Minibinder variants against CyaY

The target is the iron-sulfur cluster assembly protein CyaY from Buchnera aphidicola subsp. Baizongia pistaciae.

Here is the target's sequence: MKKNNSNPLKINEYHTLVNKLFLLIEENIDKNQEKCDIDCELHHNMLIINLNNTNQVIINKQESLKQIWLATKKNGYHFEYINKQWICNRTKKDFWNVLQESCVYQTNKCIQFLKNIY

And here is the binder we start from: SGAVKAELSRYLEEDPDAIFIAIVNAPSIPHLYEILASLREIEGEPGLSKDKREKVEGLIEFTKGMIEYREEEAAQN

In silico complex, binder last:
Amino acid sequence: MKKNNSNPLKINEYHTLVNKLFLLIEENIDKNQEKCDIDCELHHNMLIINLNNTNQVIINKQESLKQIWLATKKNGYHFEYINKQWICNRTKKDFWNVLQESCVYQTNKCIQFLKNIY
Amino acid sequence: SGAVKAELSRYLEEDPDAIFIAIVNAPSIPHLYEILASLREIEGEPGLSKDKREKVEGLIEFTKGMIEYREEEAAQN
Repeated sequence: MKKNNSNPLKINEYHTLVNKLFLLIEENIDKNQEKCDIDCELHHNMLIINLNNTNQVIINKQESLKQIWLATKKNGYHFEYINKQWICNRTKKDFWNVLQESCVYQTNKCIQFLKNIY
Repeated sequence: SGAVKAELSRYLEEDPDAIFIAIVNAPSIPHLYEILASLREIEGEPGLSKDKREKVEGLIEFTKGMIEYREEEAAQN
């Protein structure tokens, strides 16, 4: 059984990275709320992004696995922190690309997520 | 139900992301409780690999979070 990283992420590092990620997502959504029908809610370990009608993108902290999970009604993704990026272990896509794809399609290309708002 | 457990066991082997999607798309809170019960039965099975046990544990926590979220929404309406 092969692990993703021979020098695994420490739990306090995981929390720091995930908190930063969640804050950046929230800031992106706040910046776009005036022009896009999008908002988000934080429920413990889940960040729930509400898009237009009843569509949601759900981002969940998976602390024991040191992963981030992202789900839509059609797709699910598991991300690990590799080389300073959150990378999907199945598709090898970057988290921000998956988030962008998941939200853009449902918001009629209204929102653009940026890793660095500044 | 045994049917839900059997389907989840199959997905755990073939496509664990399908379980994640099923939780998001569950048609009702009772269905989420059925998924939760089935995952707990799977978690208790001997011979489950460490990787699969960790995935099932994560799915259980996610299902519990979704139940809490939907119950809070229902109480507000």

Every structure and binding effect that follows is computed, and would need an experiment to confirm it.

We begin with glutamine in place of the binder's Val24, which rests against the target's Ile58. In terms of predicted binding, this is a step backward from the parent, our best design so far. The glutamine hydrogen bonds to the target's backbone at Gln56 and Ala71, but that may not repay the cost of taking an amide out of water.

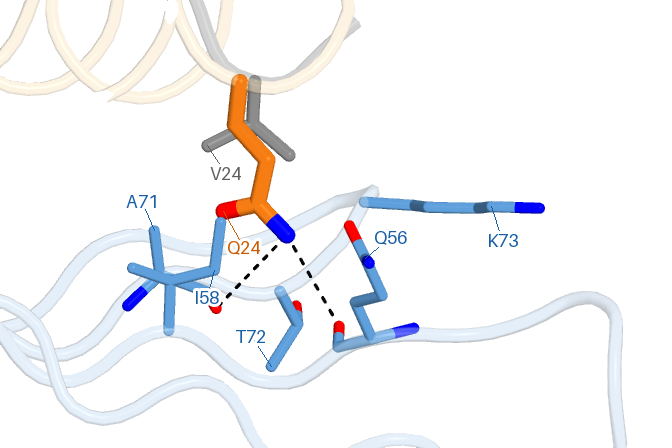
Glutamine (orange) replaces the binder's Val24 (gray), with the target's Gln56, Ile58 and Ala71 in blue. Each close-up shows one of several predicted models, with close polar atoms joined by dashes; a bond that most other predictions lack is treated as absent in the text.

Next, take leucine in place of Gly58 and serine in place of Met66. The glycine's backbone hydrogen bonds to the target's Gln62, and the methionine lies against its Met46 and Ile58. With these mutations, the target is predicted to be engaged far worse than by the parent. No reliable bound arrangement emerges, so contacts cannot tell us why.

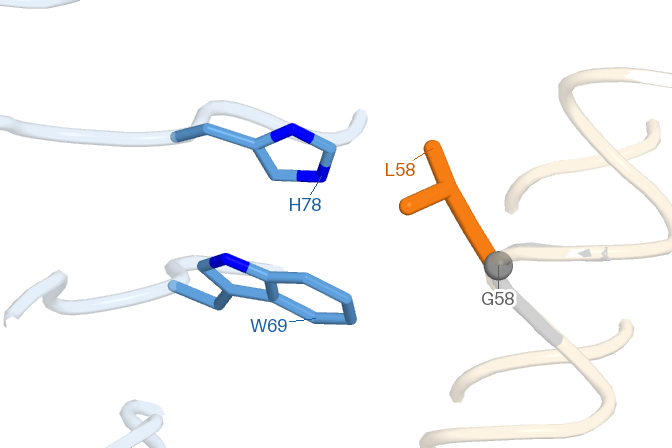
Leucine replaces Gly58, with the parent overlaid and the target's Trp69 and His78 shown.

Now we put tyrosine in place of Gly58, alanine in place of Val24, and glutamine in place of Glu72, which hydrogen bonds to the target's His43. Given these mutations, we would expect greatly diminished binding. Again the binder cannot be placed with confidence. Both variants replace Gly58, which makes it a suspect, though neither isolates it.

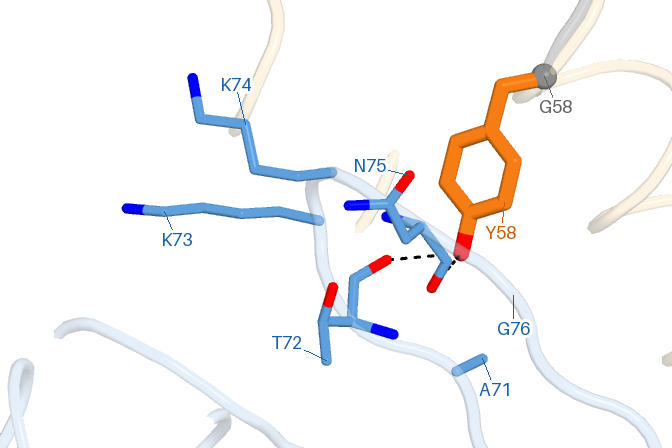
Tyrosine replaces Gly58, with the parent overlaid and the target's Ala71 through Gly76 shown.

Consider isoleucine in place of Phe20, aspartate in place of Gly65 and serine in place of Glu68. The phenylalanine covers the target's Trp69, Leu70, Ala71 and Gly76, while the other two graze its Met46 and His44, respectively. What happens to predicted binding is that it goes up sharply, and this becomes the parent. On the target, isoleucine keeps Trp69 and Ala71, aspartate meets His44 and Met46, and serine hydrogen bonds to His43. A firmer hold around those histidines may explain the gain, but we cannot divide the credit.

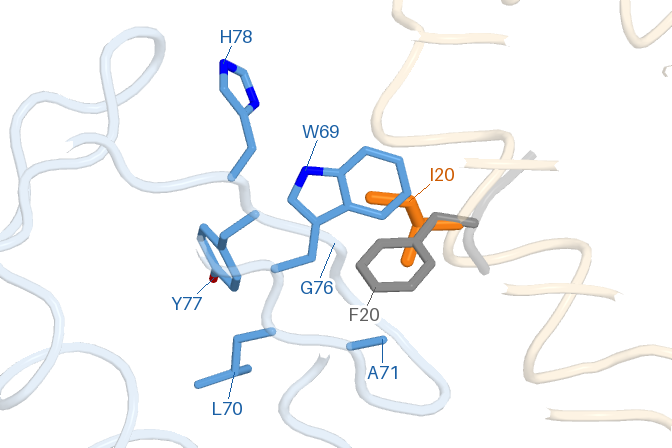
Isoleucine replaces Phe20, shown with the target's Trp69, Leu70, Ala71 and Gly76.

From here, try isoleucine in place of both Asp17 and Phe62. The aspartate pairs with the target's Arg90 and hydrogen bonds to its His78; the phenylalanine sits on its Met46, Ile58 and Asn60. In terms of computed binding, this is a large step backward. The binder shifts, its Ile17 makes neither polar interaction, and its Ile62 misses the target's Ile58. Either loss could be responsible.

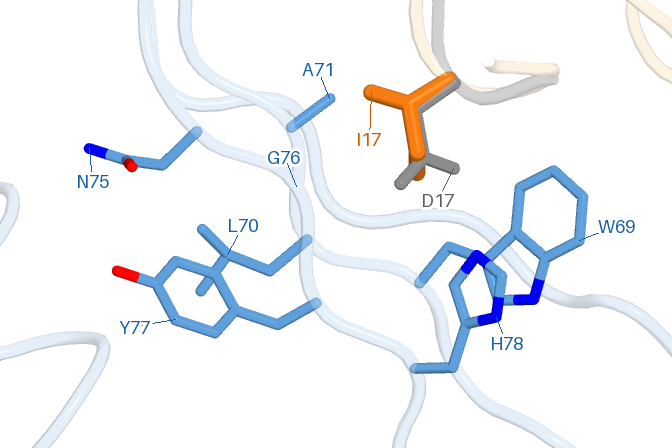
Isoleucine replaces Asp17, with the parent overlaid and the target's Trp69, Gly76 and His78 shown.

Another variant has asparagine in place of Phe62, and tyrosine in place of Asn25, which hydrogen bonds to the backbone of the target's Lys73. With this pair, modelled engagement is far worse than the parent's. Tyrosine keeps that bond. Asparagine bonds to the target's Asn60 and Gln62 but leaves its Met46 and Ile58, suggesting that polar contacts substitute poorly for covering this greasy patch.

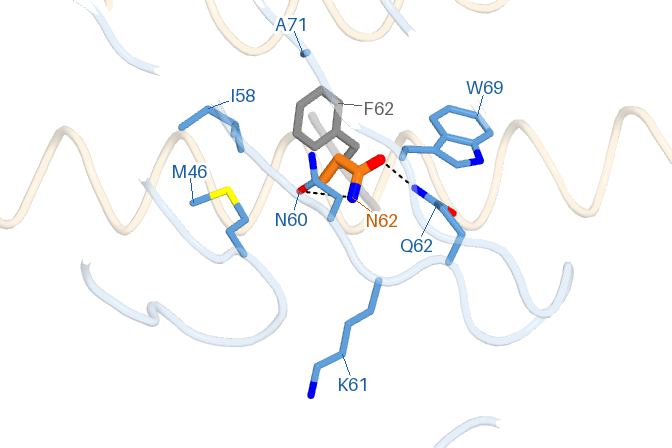
Asparagine replaces Phe62, shown with the target's Met46, Ile58, Asn60 and Gln62.

What about aspartate in place of Asn25 and isoleucine in place of Gly58, the hydrogen-bonding partners of the target's Lys73 and Gln62? Given these, expected binding is much diminished. Both bonds disappear, and isoleucine presses against the target's Gln62, Leu65 and Trp69. A side chain here plausibly prevents the close approach that glycine allows.

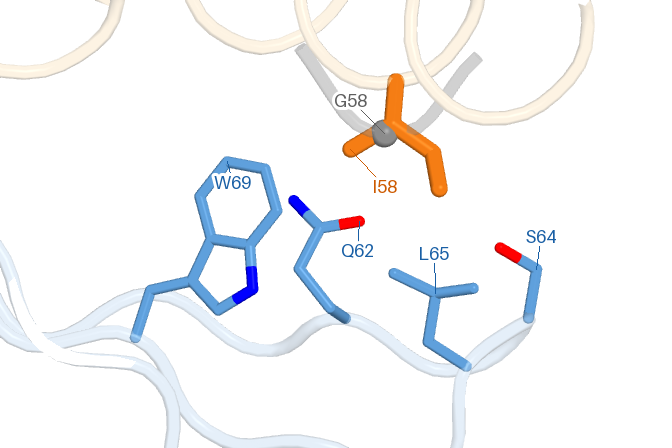
Isoleucine replaces Gly58, shown with the target's Gln62, Leu65 and Trp69.

Now take phenylalanine in place of Lys55, which brushes the target's Leu65 and Trp69, and lysine in place of Glu73, which has no consistent partner. Predicted binding goes up, and we carry both mutations forward. The ring lies against the target's Trp69, and the new lysine forms a salt bridge with its Glu41. Aromatic packing and complementary charge could each contribute.

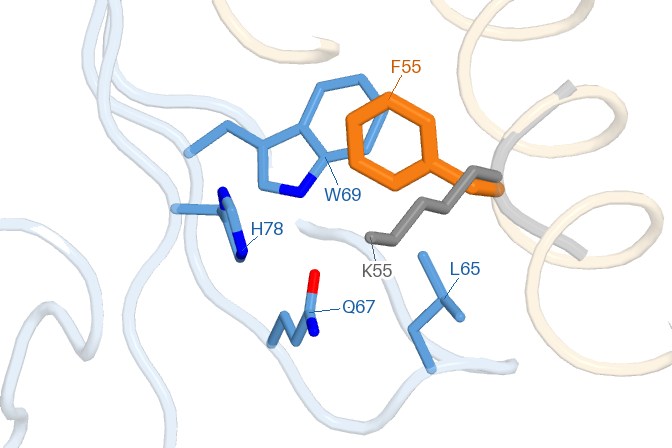
Phenylalanine replaces Lys55, shown with the target's Leu65, Trp69 and His78.

We then put serine in place of Val24, tyrosine in place of Phe62 and histidine in place of the binder's Lys73. Here the valine only skims the target, the phenylalanine covers the greasy patch, and the lysine holds that salt bridge. In terms of predicted binding, this is neither a clear gain nor a loss, so the parent stays. Serine remains in light contact, tyrosine keeps the ring's partners, and histidine hydrogen bonds to the target's Glu41. Each seems to do roughly the old job.

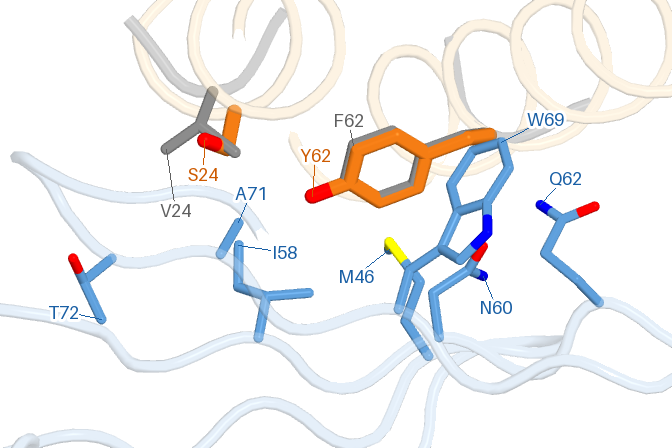
Tyrosine replaces Phe62 and serine replaces Val24, shown with the target's Met46, Ile58, Trp69 and Ala71.

Suppose we have valine in place of both Ile20 and Leu59, which touch the target's Trp69, and tryptophan in place of Glu54, which just reaches its Leu65. With these, the target is predicted to be engaged about as well as by the parent, which we keep. Both valines still meet the target's Trp69, so shorter aliphatic groups apparently suffice. The tryptophan settles on its Leu65 without evident net benefit.

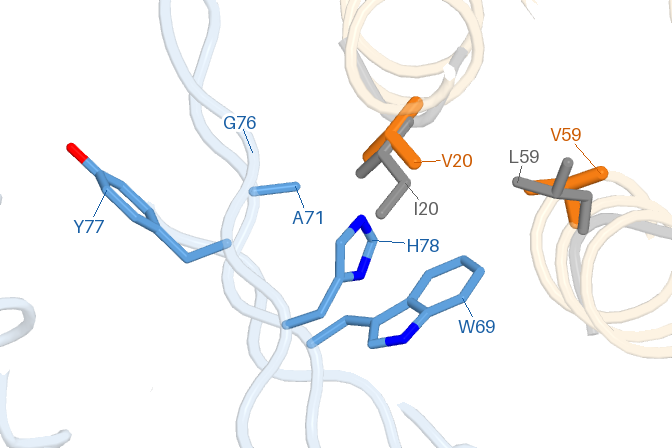
Valines replace Ile20 and Leu59, shown with the target's Trp69, Ala71 and His78.

Next come valine in place of Met66 and leucine in place of Tyr69. On the target, the methionine touches Met46 and Ile58, while the tyrosine lies against His43, Met46 and Ile48 and hydrogen bonds to Glu41 and Gln56. Given these mutations, expected binding is essentially unaltered, and the parent stands. Valine makes little contact, and leucine loses those two bonds but keeps most of the packing, which may be what matters more.

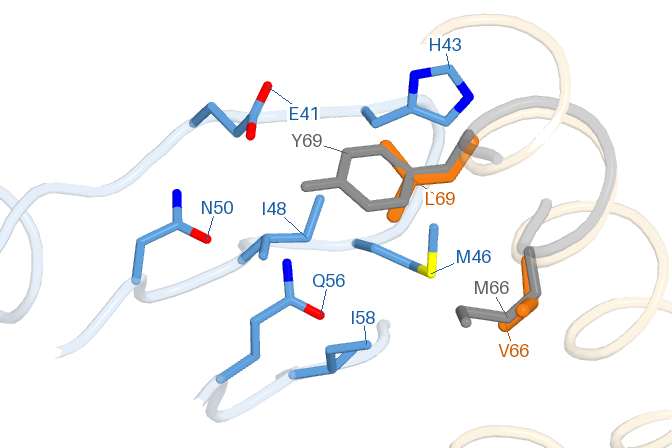
Leucine replaces Tyr69 and valine replaces Met66, shown with the target's His43, Met46 and Ile48.

Now consider tryptophan in place of Ile20, glutamine in place of Ile21 and asparagine in place of Asp65. These positions meet, respectively, the target's Trp69, its Lys74 through Gly76, and its His44 and Met46. What happens to computed binding is that it drops steeply. Asparagine keeps the same neighbours, while glutamine retains only the target's Lys74. Tryptophan bonds to the target's His78 as the binder's Asp17 loses it, so the bulky ring may be crowding out a useful contact.

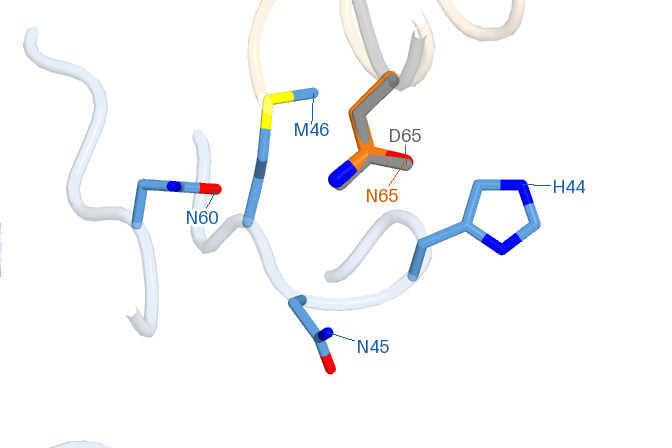
Asparagine replaces Asp65, shown with the target's His44, Asn45 and Met46.

Take asparagine in place of Asp17, isoleucine in place of Phe55 and valine in place of Gly58, whose target partners include Arg90, Trp69 and Gln62, respectively. In terms of predicted binding, this is a long step backward. Asparagine still bonds to the target's His78 but forms no salt bridge, isoleucine finds no lasting contact, and valine loses the backbone hydrogen bond. Lost charge, lost packing and crowding could all play a part.

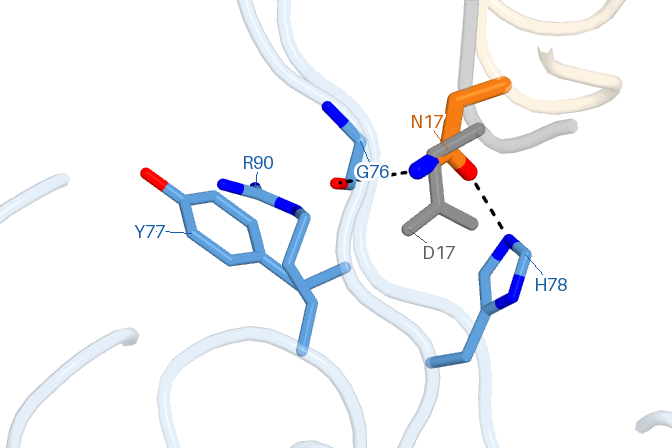
Asparagine replaces Asp17, shown with the target's Gly76, His78 and Arg90.

And what of alanine in place of Asn25, which bonds to the backbone of the target's Lys73? With alanine there, the target is predicted to be engaged slightly better, and we keep it. The bond goes but the contact remains, and the binder's Val24 settles against the target's Ala71 through Lys73. Perhaps a small, helix-friendly residue allows a closer fit.

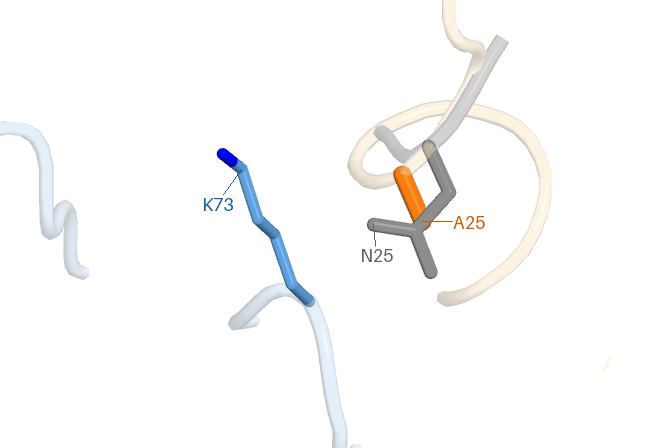
Alanine replaces Asn25, shown with the target's Lys73.

That variant is the best overall, carrying Ile20, Ala25, Phe55, Asp65, Ser68 and Lys73. Its interface is modelled with confidence, and its predicted binding is far better than the starting design's.

Here is its sequence: SGAVKAELSRYLEEDPDAIIIAIVAAPSIPHLYEILASLREIEGEPGLSKDKREFVEGLIEFTKDMISYREEKAAQN

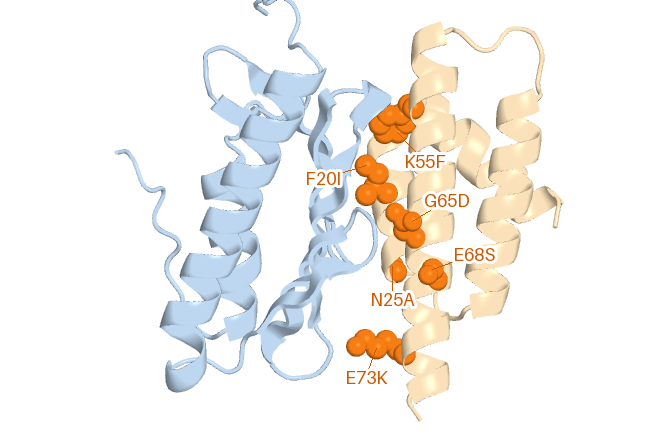
The whole complex shows the target in pale blue and the binder in pale orange, with side chains that differ from the start as orange spheres.

So what does CyaY want from a binder? The predictions favor aspartate at binder position 17, facing the target's His78 and Arg90, glycine at 58 beside its Gln62, and an aromatic ring at 62 over its Met46 and Ile58. Around the target's Trp69, they favor modest aliphatic side chains at binder positions 20 and 59, with phenylalanine at 55. They also favor the binder's Asp65 and Ser68 by the target's His43 and His44, a sizeable hydrophobic group at binder position 69, a partner for the target's Glu41 at 73 and, slightly, alanine at 25.

In the binder, they argue against bulk at 58, tryptophan at 20, glutamine at 24, and giving up the charge at 17 or the ring at 62. Since most mutations come in groups, most of these preferences remain inferences.